# Point mutations in a nanobody against a SAM domain-containing protein

The target is a SAM domain-containing protein from Boreoeutheria.

Target sequence: MPTRPASSPSPDGQDARRPRSRNPSTWTVEDVVWFVKDADPQALGPHVELFRKHEIDGNALLLLKSDMIMKYLGLKLGPALKLCYHIDKLKQAKF

Starting nanobody (both chains are numbered sequentially): QVQLQESGGGLVQPGGSLRLSCAASGTDLFVFRSGWYRQAPGKERELVASIASSGTTNYAESVEGRFTISRDNVKNTLYLQMNSLKPEDTAMYYCRDSFTESWGQGTQVTVSS

Modelled complex:
């Protein structure tokens, strides 16, 4: 359900790039990219190429820690903490 | 077994207000983007408002400034506060998250004198 064209809302919320499953353990790198843009477009959206560069699929996403995010993805503390928050929410959700 | 139940619709005069609710089960609204959609008779369904996991909101131009989307993560419930209602807002309203493939029953909003 992307709202990039807020002035042109997508009908019925279909997004061909979204993951087929809510379960992050099944996500490809492109699914992770979709999730990052969907969950936090302002703080994390500008950084999606880093997830492709480092081949962060769903299982890798779930293993990331704040020190790895800052050191290897190069995110500043603010975006890194927000990424950790979204990862924690994924871990708390039931799938 | 994701289920989204819309409520809060009704008949209201122009200029009035309504608050729609969407109770979710089988999914956690705080994880993924969710939103409200509407379908007026003879028209295609359109996005009204959405809210990202981060809290960032987006609105259709026709409702910006009048409608406010919010969610309660503890109650797992999405809301749409609709103020300054116009006859053009008359529609069946639905809630969805990014993964919901089917539409629920919806809740009817009718703005008429």
């Amino acid at each position: 359900m992307p709202t990039r064209p807020a002035s042109s809302p997508s009908p019925d919320g279909q997004d061909a790039r979204r993951p087929r499953s809510r379960n992050p353990s099944t996500w490809t790198v492109e699914d992770v990219v979709w999730f990052v843009k969907d969950a936090d477009p302002q703080a994390l959206g500008p950084h999606v190429e880093l997830f492709r560069k480092h081949e962060i699929d769903g299982n890798a996403l779930l293993l990331l820690k704040s020190d790895m995010i800052m050191k290897y993805l190069g995110l500043k503390l603010g975006p890194a903490l927000k990424l950790c928050y979204h990862i924690d929410k994924l871990k708390q959700a039931k799938f | 077994q994701v289920q989204l139940q819309e409520s809060g619709g009704g008949l209201v005069q122009p200029g009035g207000s309504l608050r729609l609710s969407c109770a979710a089960s089988g999914t956690d609204l705080f994880v993924f983007r969710s939103g409200w959609y509407r379908q007026a008779p003879g028209k295609e369904r359109e996005l009204v408002a959405s809210i990202a996991s981060s809290g960032t909101t987006n609105y259709a131009e026709s409702v910006e400034g009048r409608f406010t989307i919010s969610r309660d993560n503890v109650k797992n419930t999405l809301y749409l506060q609709m103020n300054s209602l116009k006859p053009e807002d008359t529609a069946m309203y639905y809630c969805r998250d990014s993964f919901t493939e089917s539409w629920g029953q919806g809740t009817q909003v009718t703005v008429s004198s």

Every structure here, and every verdict on whether binding rises, falls or holds, is computed rather than measured.

1. My guess from the modelling is that R33I, in the binder's CDR1, greatly weakens binding relative to the starting design. R33 forms a salt bridge with target D38 and hydrogen-bonds to it through the backbone. The mutant cannot be placed reliably on the target, plausibly because isoleucine offers that acid no countercharge.

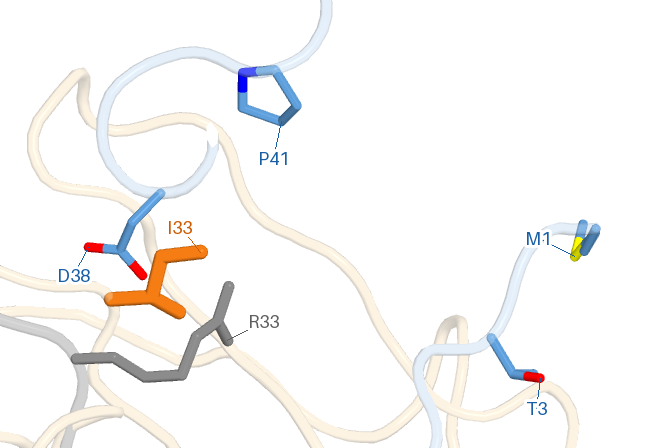
R33I beside target D38 and P41, with the old side chain gray, the new one orange and target residues blue. In every panel, a dashed line is a polar contact in that particular model; a bond that most other predictions lack is treated as absent in the text.

2. In our computational screen, R96H in CDR3 is predicted to weaken binding sharply. R96 has no consistent contact with the target, yet histidine there leaves the binding mode uncertain. The contacts don't explain this loss.

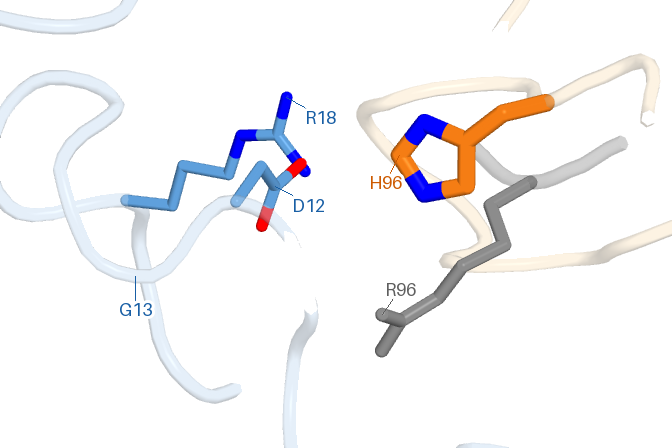
R96H with target D12, G13 and R18.

3. The binder with V31N in CDR1 and F99N in CDR3 is expected to bind far less avidly than the best design so far. V31 rests against target L90, while F99 sits among target P19, S21, R22 and W34. No dependable complex emerges for the mutant. Polar asparagines probably replace this hydrophobic packing poorly, but I can't divide the blame between them.

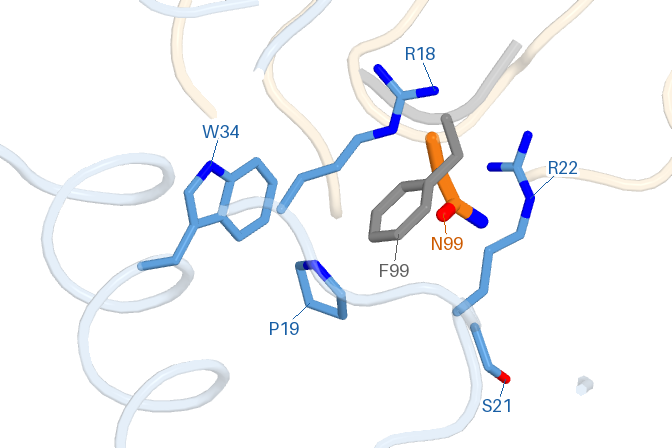
F99N overlaid on the earlier design's pose, with target P19, S21, R22 and W34.

4. Going by the prediction, I'd say S98E in CDR3 weakens binding. S98 lies against target W34 and hydrogen-bonds to target D38, while its backbone bonds to target R18. The mutant's placement is uncertain, but a longer, negative side chain would likely crowd this spot and repel D38.

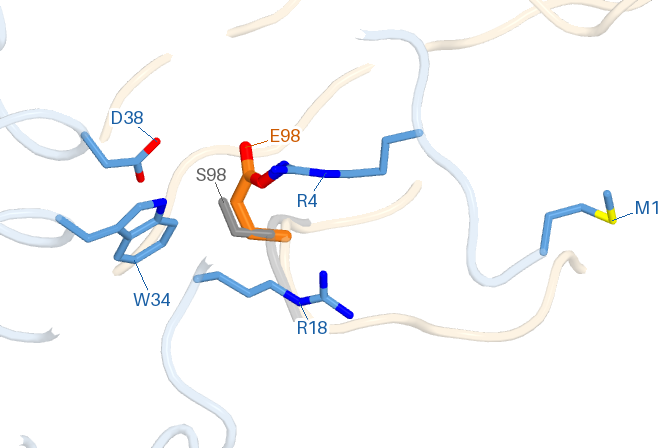
S98E with target R18, W34 and D38.

5. Our screen predicts that A52I in CDR2 strengthens binding. Alanine only grazes target D38, A39 and P41, whereas the larger isoleucine packs against target D40. The binder shifts, bringing its V2, F30 and V31 against target R22, Q92 and A93, respectively. Meanwhile, binder R33 loses its backbone bond to target D38, and binder S53 leaves target A39. The gain may owe as much to this reseating as to the added bulk. A52I is carried forward.

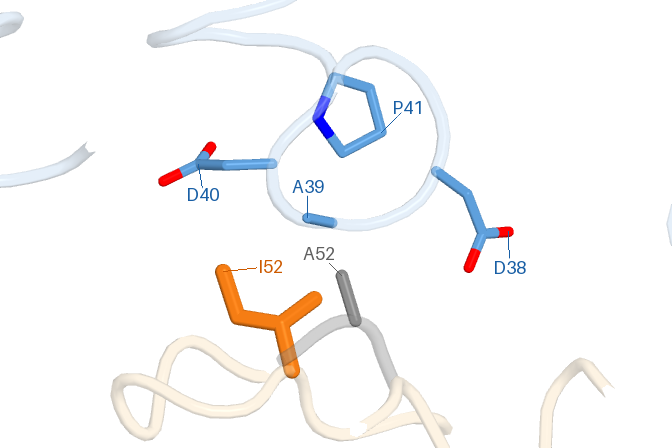
A52I with target D38, A39, D40 and P41.

6. With R96I, the binder should, by prediction, bind more avidly than the best design so far. In the current pose, binder R96 sits near target R18, another positive charge. Isoleucine makes no lasting target contact, so relief of repulsion is a reasonable inference. Charge removal can't be the whole story, since mostly neutral histidine fares badly in the starting design; shape or the changed pose may matter too. R96I stays.

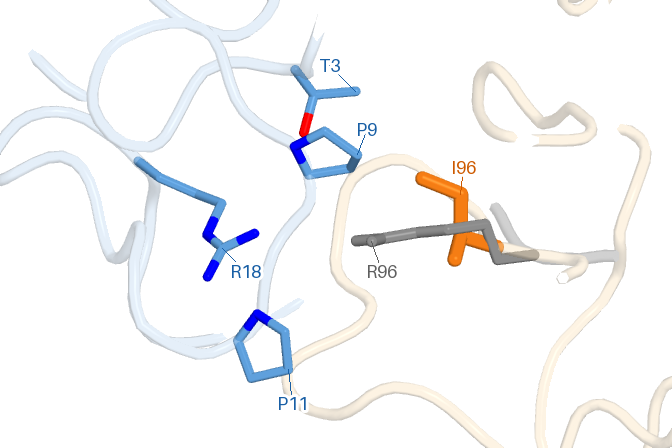
R96I with target T3, P9, P11 and R18.

7. My reading of the model is that D28E in CDR1 weakens binding severely. D28 hydrogen-bonds to the backbone of target K94, but glutamate leans on target A93 instead. The binder moves, its F32 losing target F95 while its R33 and Y37 pick up contacts along target S10 to D12. Charge is conserved, which suggests that length matters here.

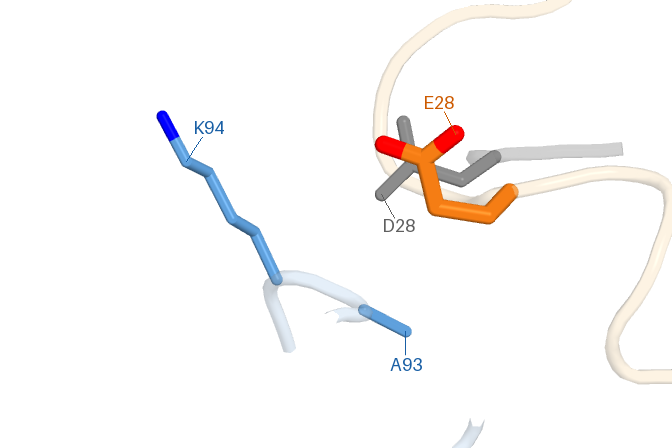
D28E with target A93 and K94.

8. Computationally, D97Y in CDR3 comes out binding much more weakly. D97 forms a salt bridge with target R22, and the tyrosine mutant finds no convincing placement. A bulky neutral ring is presumably a poor substitute for that charge pair.

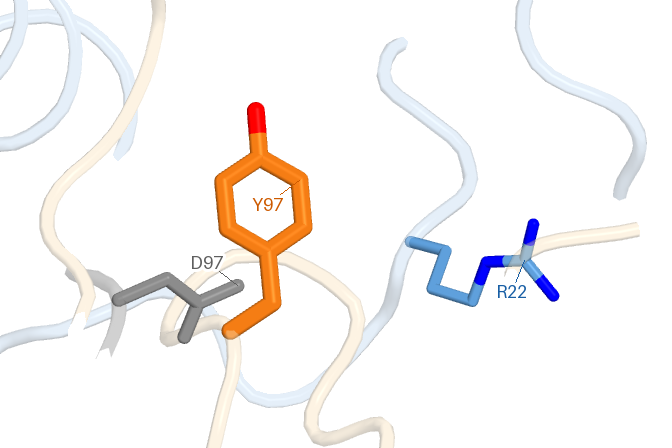
D97Y with target R22.

9. The binder with D97E is expected to bind about as avidly as the best design so far. Glutamate keeps the salt bridge to target R22, and binder V31 gains contact with target K89. Together with the tyrosine result, this suggests that position 97 needs negative charge but tolerates extra length. With no clear gain, D97 remains.

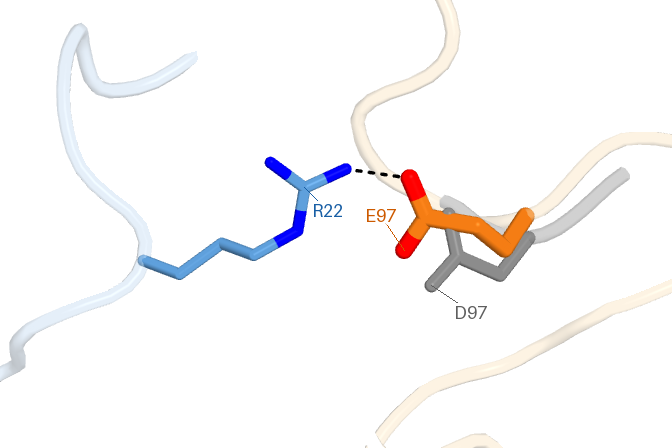
D97E with target R22.

10. My guess, on the computed evidence, is that F32L in CDR1 greatly weakens binding. F32 nestles among target R22, W27, F35, L90 and F95, a largely aromatic, hydrophobic patch. The mutant has no trustworthy pose. Leucine is hydrophobic too, but probably lacks the reach and flat face this patch favors.

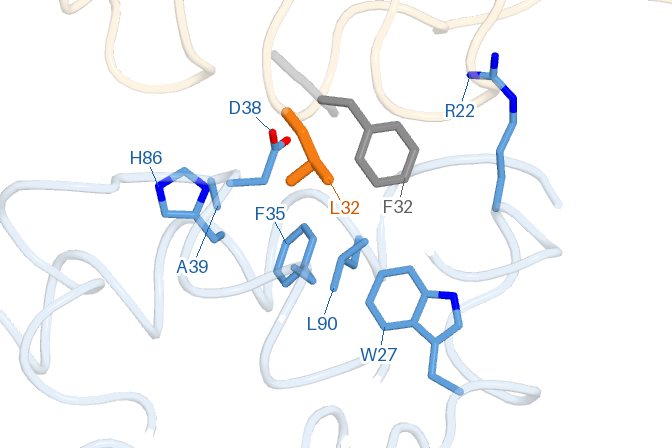
F32L overlaid on the earlier design's pose, with target R22, W27, F35 and L90.

11. In our screen, S53D in CDR2 is predicted to weaken binding drastically. S53 hydrogen-bonds through its backbone to target Y85, and with aspartate the complex is poorly defined. A backbone bond needn't depend on the side chain, so the contact alone doesn't account for this.

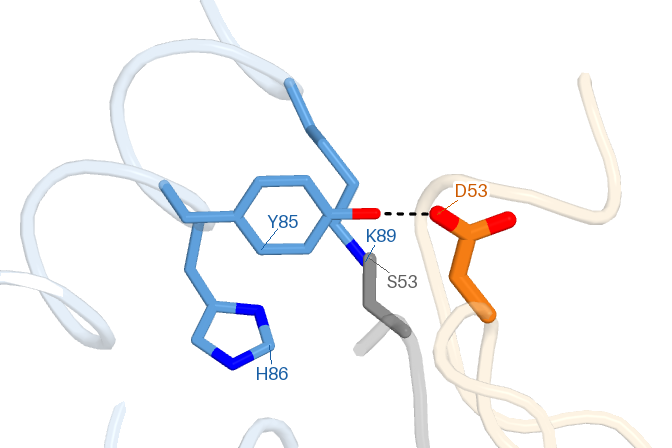
S53D with target Y85, H86 and K89.

12. The S53G mutant should bind far less avidly than the best design so far, according to the model. The pose shifts, the bond to target Y85 disappears, and glycine merely brushes target Y85 and H86. Perhaps serine supports a loop shape that neither flexible glycine nor charged aspartate maintains.

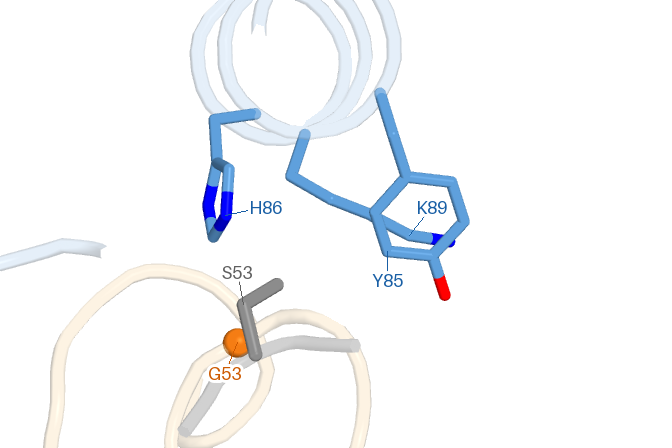
S53G with target Y85, H86 and K89.

13. I expect from the modelling that D28K weakens binding heavily. It removes the carboxylate that bonds to the backbone of target K94 and puts a positive charge near that lysine. No reliable pose results. Since glutamate also fares badly, a short acid seems the best fit among those tried.

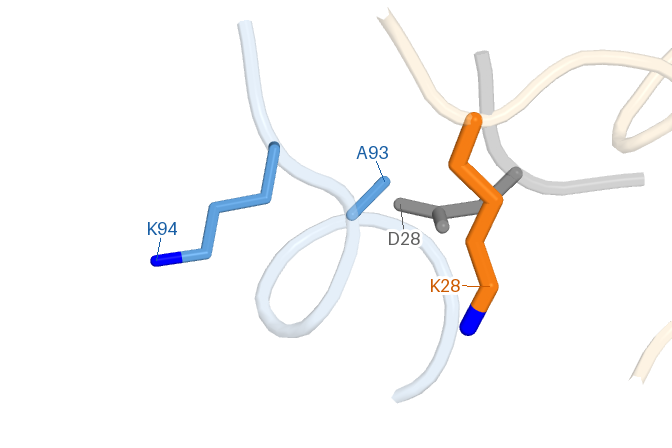
D28K with target A93 and K94.

14. The screen predicts that I52A, restoring the original alanine, weakens binding substantially. Packing against target D40 gives way to glancing contacts, and the binder shifts. Its D28, F30 and V31 lose target K94, Q92 and A93, respectively, although its F32 and R33 find new partners. This supports the idea that I52 helps seat CDR1.

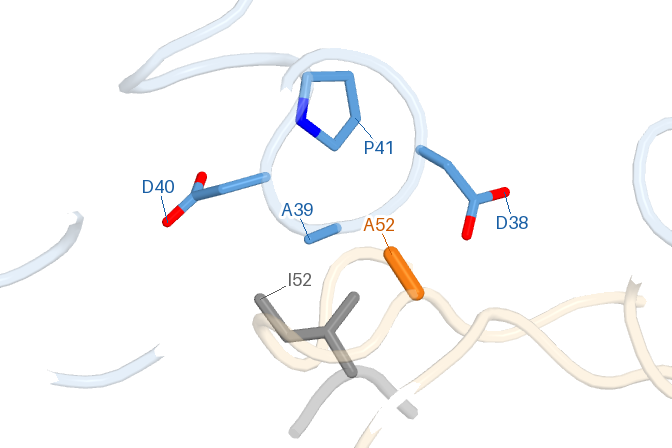
I52A with target D38, A39, D40 and P41.

15. The binder with F30Q in CDR1 and F99H in CDR3 is predicted to bind much less avidly than the best design so far. F30 lies against target K89, Q92 and A93, and F99 against target P19, S21, R22 and W34. The mutant docks differently, with Q30 on target L63 and H99 on target H54 and Y72. Neither mutation is isolated, though both mutants lacking F99 do poorly, hinting that it is an anchor.

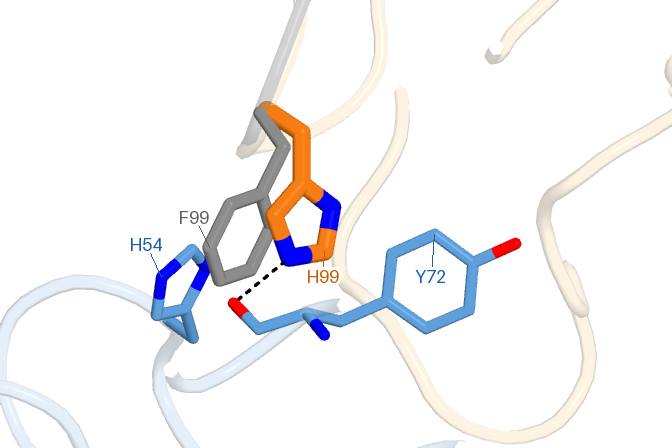
F99H with target H54 and Y72, the old binder overlaid on the new pose.

16. My guess from the predictions is that F30D together with T100A in CDR3 strengthens binding. D30 gives up the ring's contacts with target Q92 and A93, but still packs against target K89 and adds a salt bridge to it. A100 keeps threonine's backbone bond to target R18 and also touches target P11. Elsewhere, binder D28 loses its bond to target K94, so that bond alone can't explain the sensitivity of position 28, and binder V31 leaves target L90. The new charge pair is a tempting explanation, but neither mutation is tested alone. Both are kept.

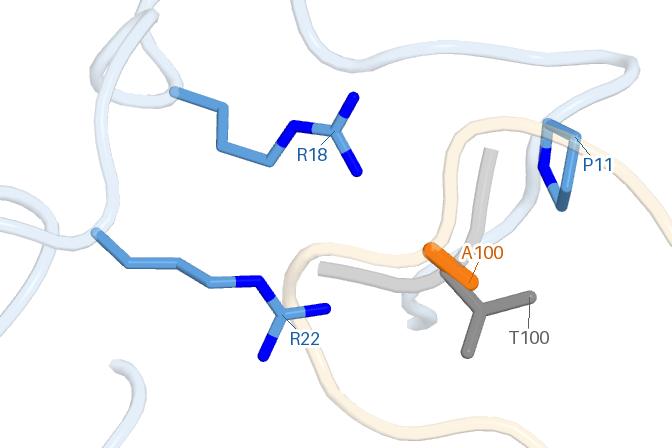
T100A with target P11, R18 and R22.

17. In the computational screen, F32M is predicted to weaken binding greatly. Methionine keeps target F35 and reaches target W34, but loses the ring's contacts with target R22, W27, L90 and F95 as the binder shifts. As with leucine, hydrophobicity without an aromatic ring appears insufficient.

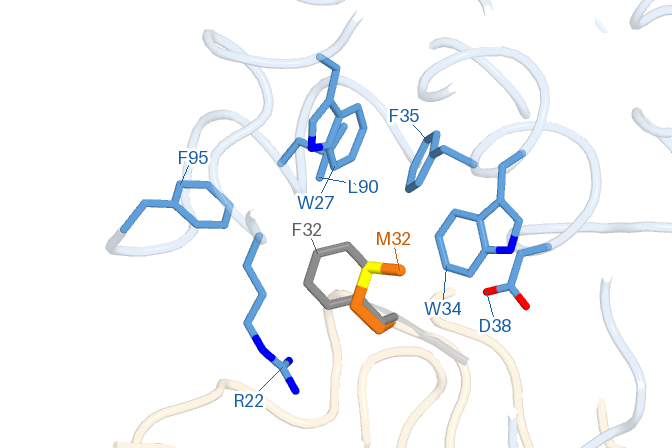
F32M with target R22, W27, W34, F35, L90 and F95.

18. The binder with S54L in CDR2 is expected to bind more avidly than the best design so far. Serine rests against target Y85, while leucine, in a shifted pose, reaches both Y85 and target K82. The larger nonpolar side chain probably covers more of the tyrosine ring and the lysine's hydrocarbon stem on this helix. S54L is kept.

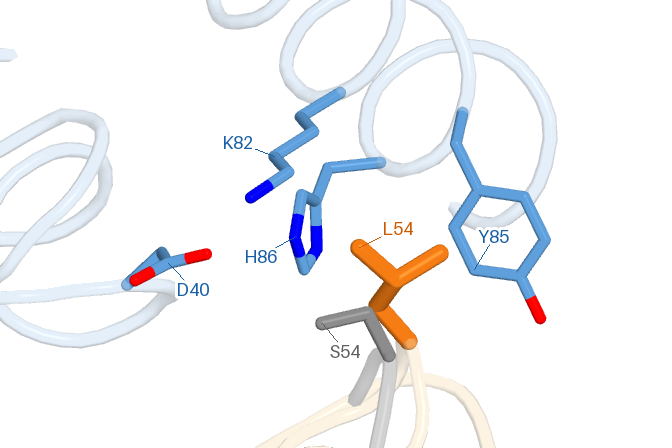
S54L with target D40, K82, Y85 and H86.

The best design overall carries F30D, A52I, S54L, R96I and T100A. It is predicted to bind far better than the start, with a confidently modelled interface.

Final sequence: QVQLQESGGGLVQPGGSLRLSCAASGTDLDVFRSGWYRQAPGKERELVASIISLGTTNYAESVEGRFTISRDNVKNTLYLQMNSLKPEDTAMYYCIDSFAESWGQGTQVTVSS

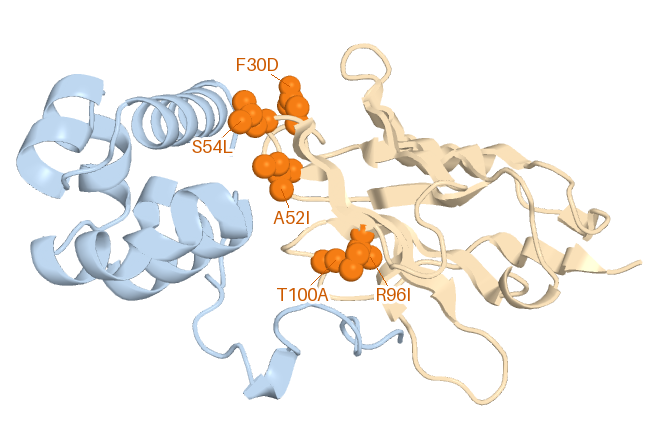
The whole final complex, with the target pale blue, the binder pale orange and side chains that differ from the start as orange spheres.

So what does this target want from a binder? The predictions favor phenylalanine at binder position 32, against target R22, W27, F35, L90 and F95. They probably favor another at 99, against target P19, S21, R22 and W34, though that evidence comes only from double mutants. Around these rings they favor complementary charges: binder R33 for target D38, either acid at 97 for target R22, and possibly D30 for target K89, tested only alongside A100.

In CDR2, the predictions prefer branched hydrophobic residues flanking a retained S53, with I52 against target A39 and D40, and L54 against target K82 and Y85. Elsewhere on the binder, they favor aspartate at 28, isoleucine at 96 and a small hydrogen-bonding serine at 98.

They argue against breaking the salt bridges, placing like charges beside target R18 or D38, and trading the central rings for aliphatic or polar side chains. Even conservative mutations deserve caution, since D28E, F32L and S53G each bring a large predicted loss.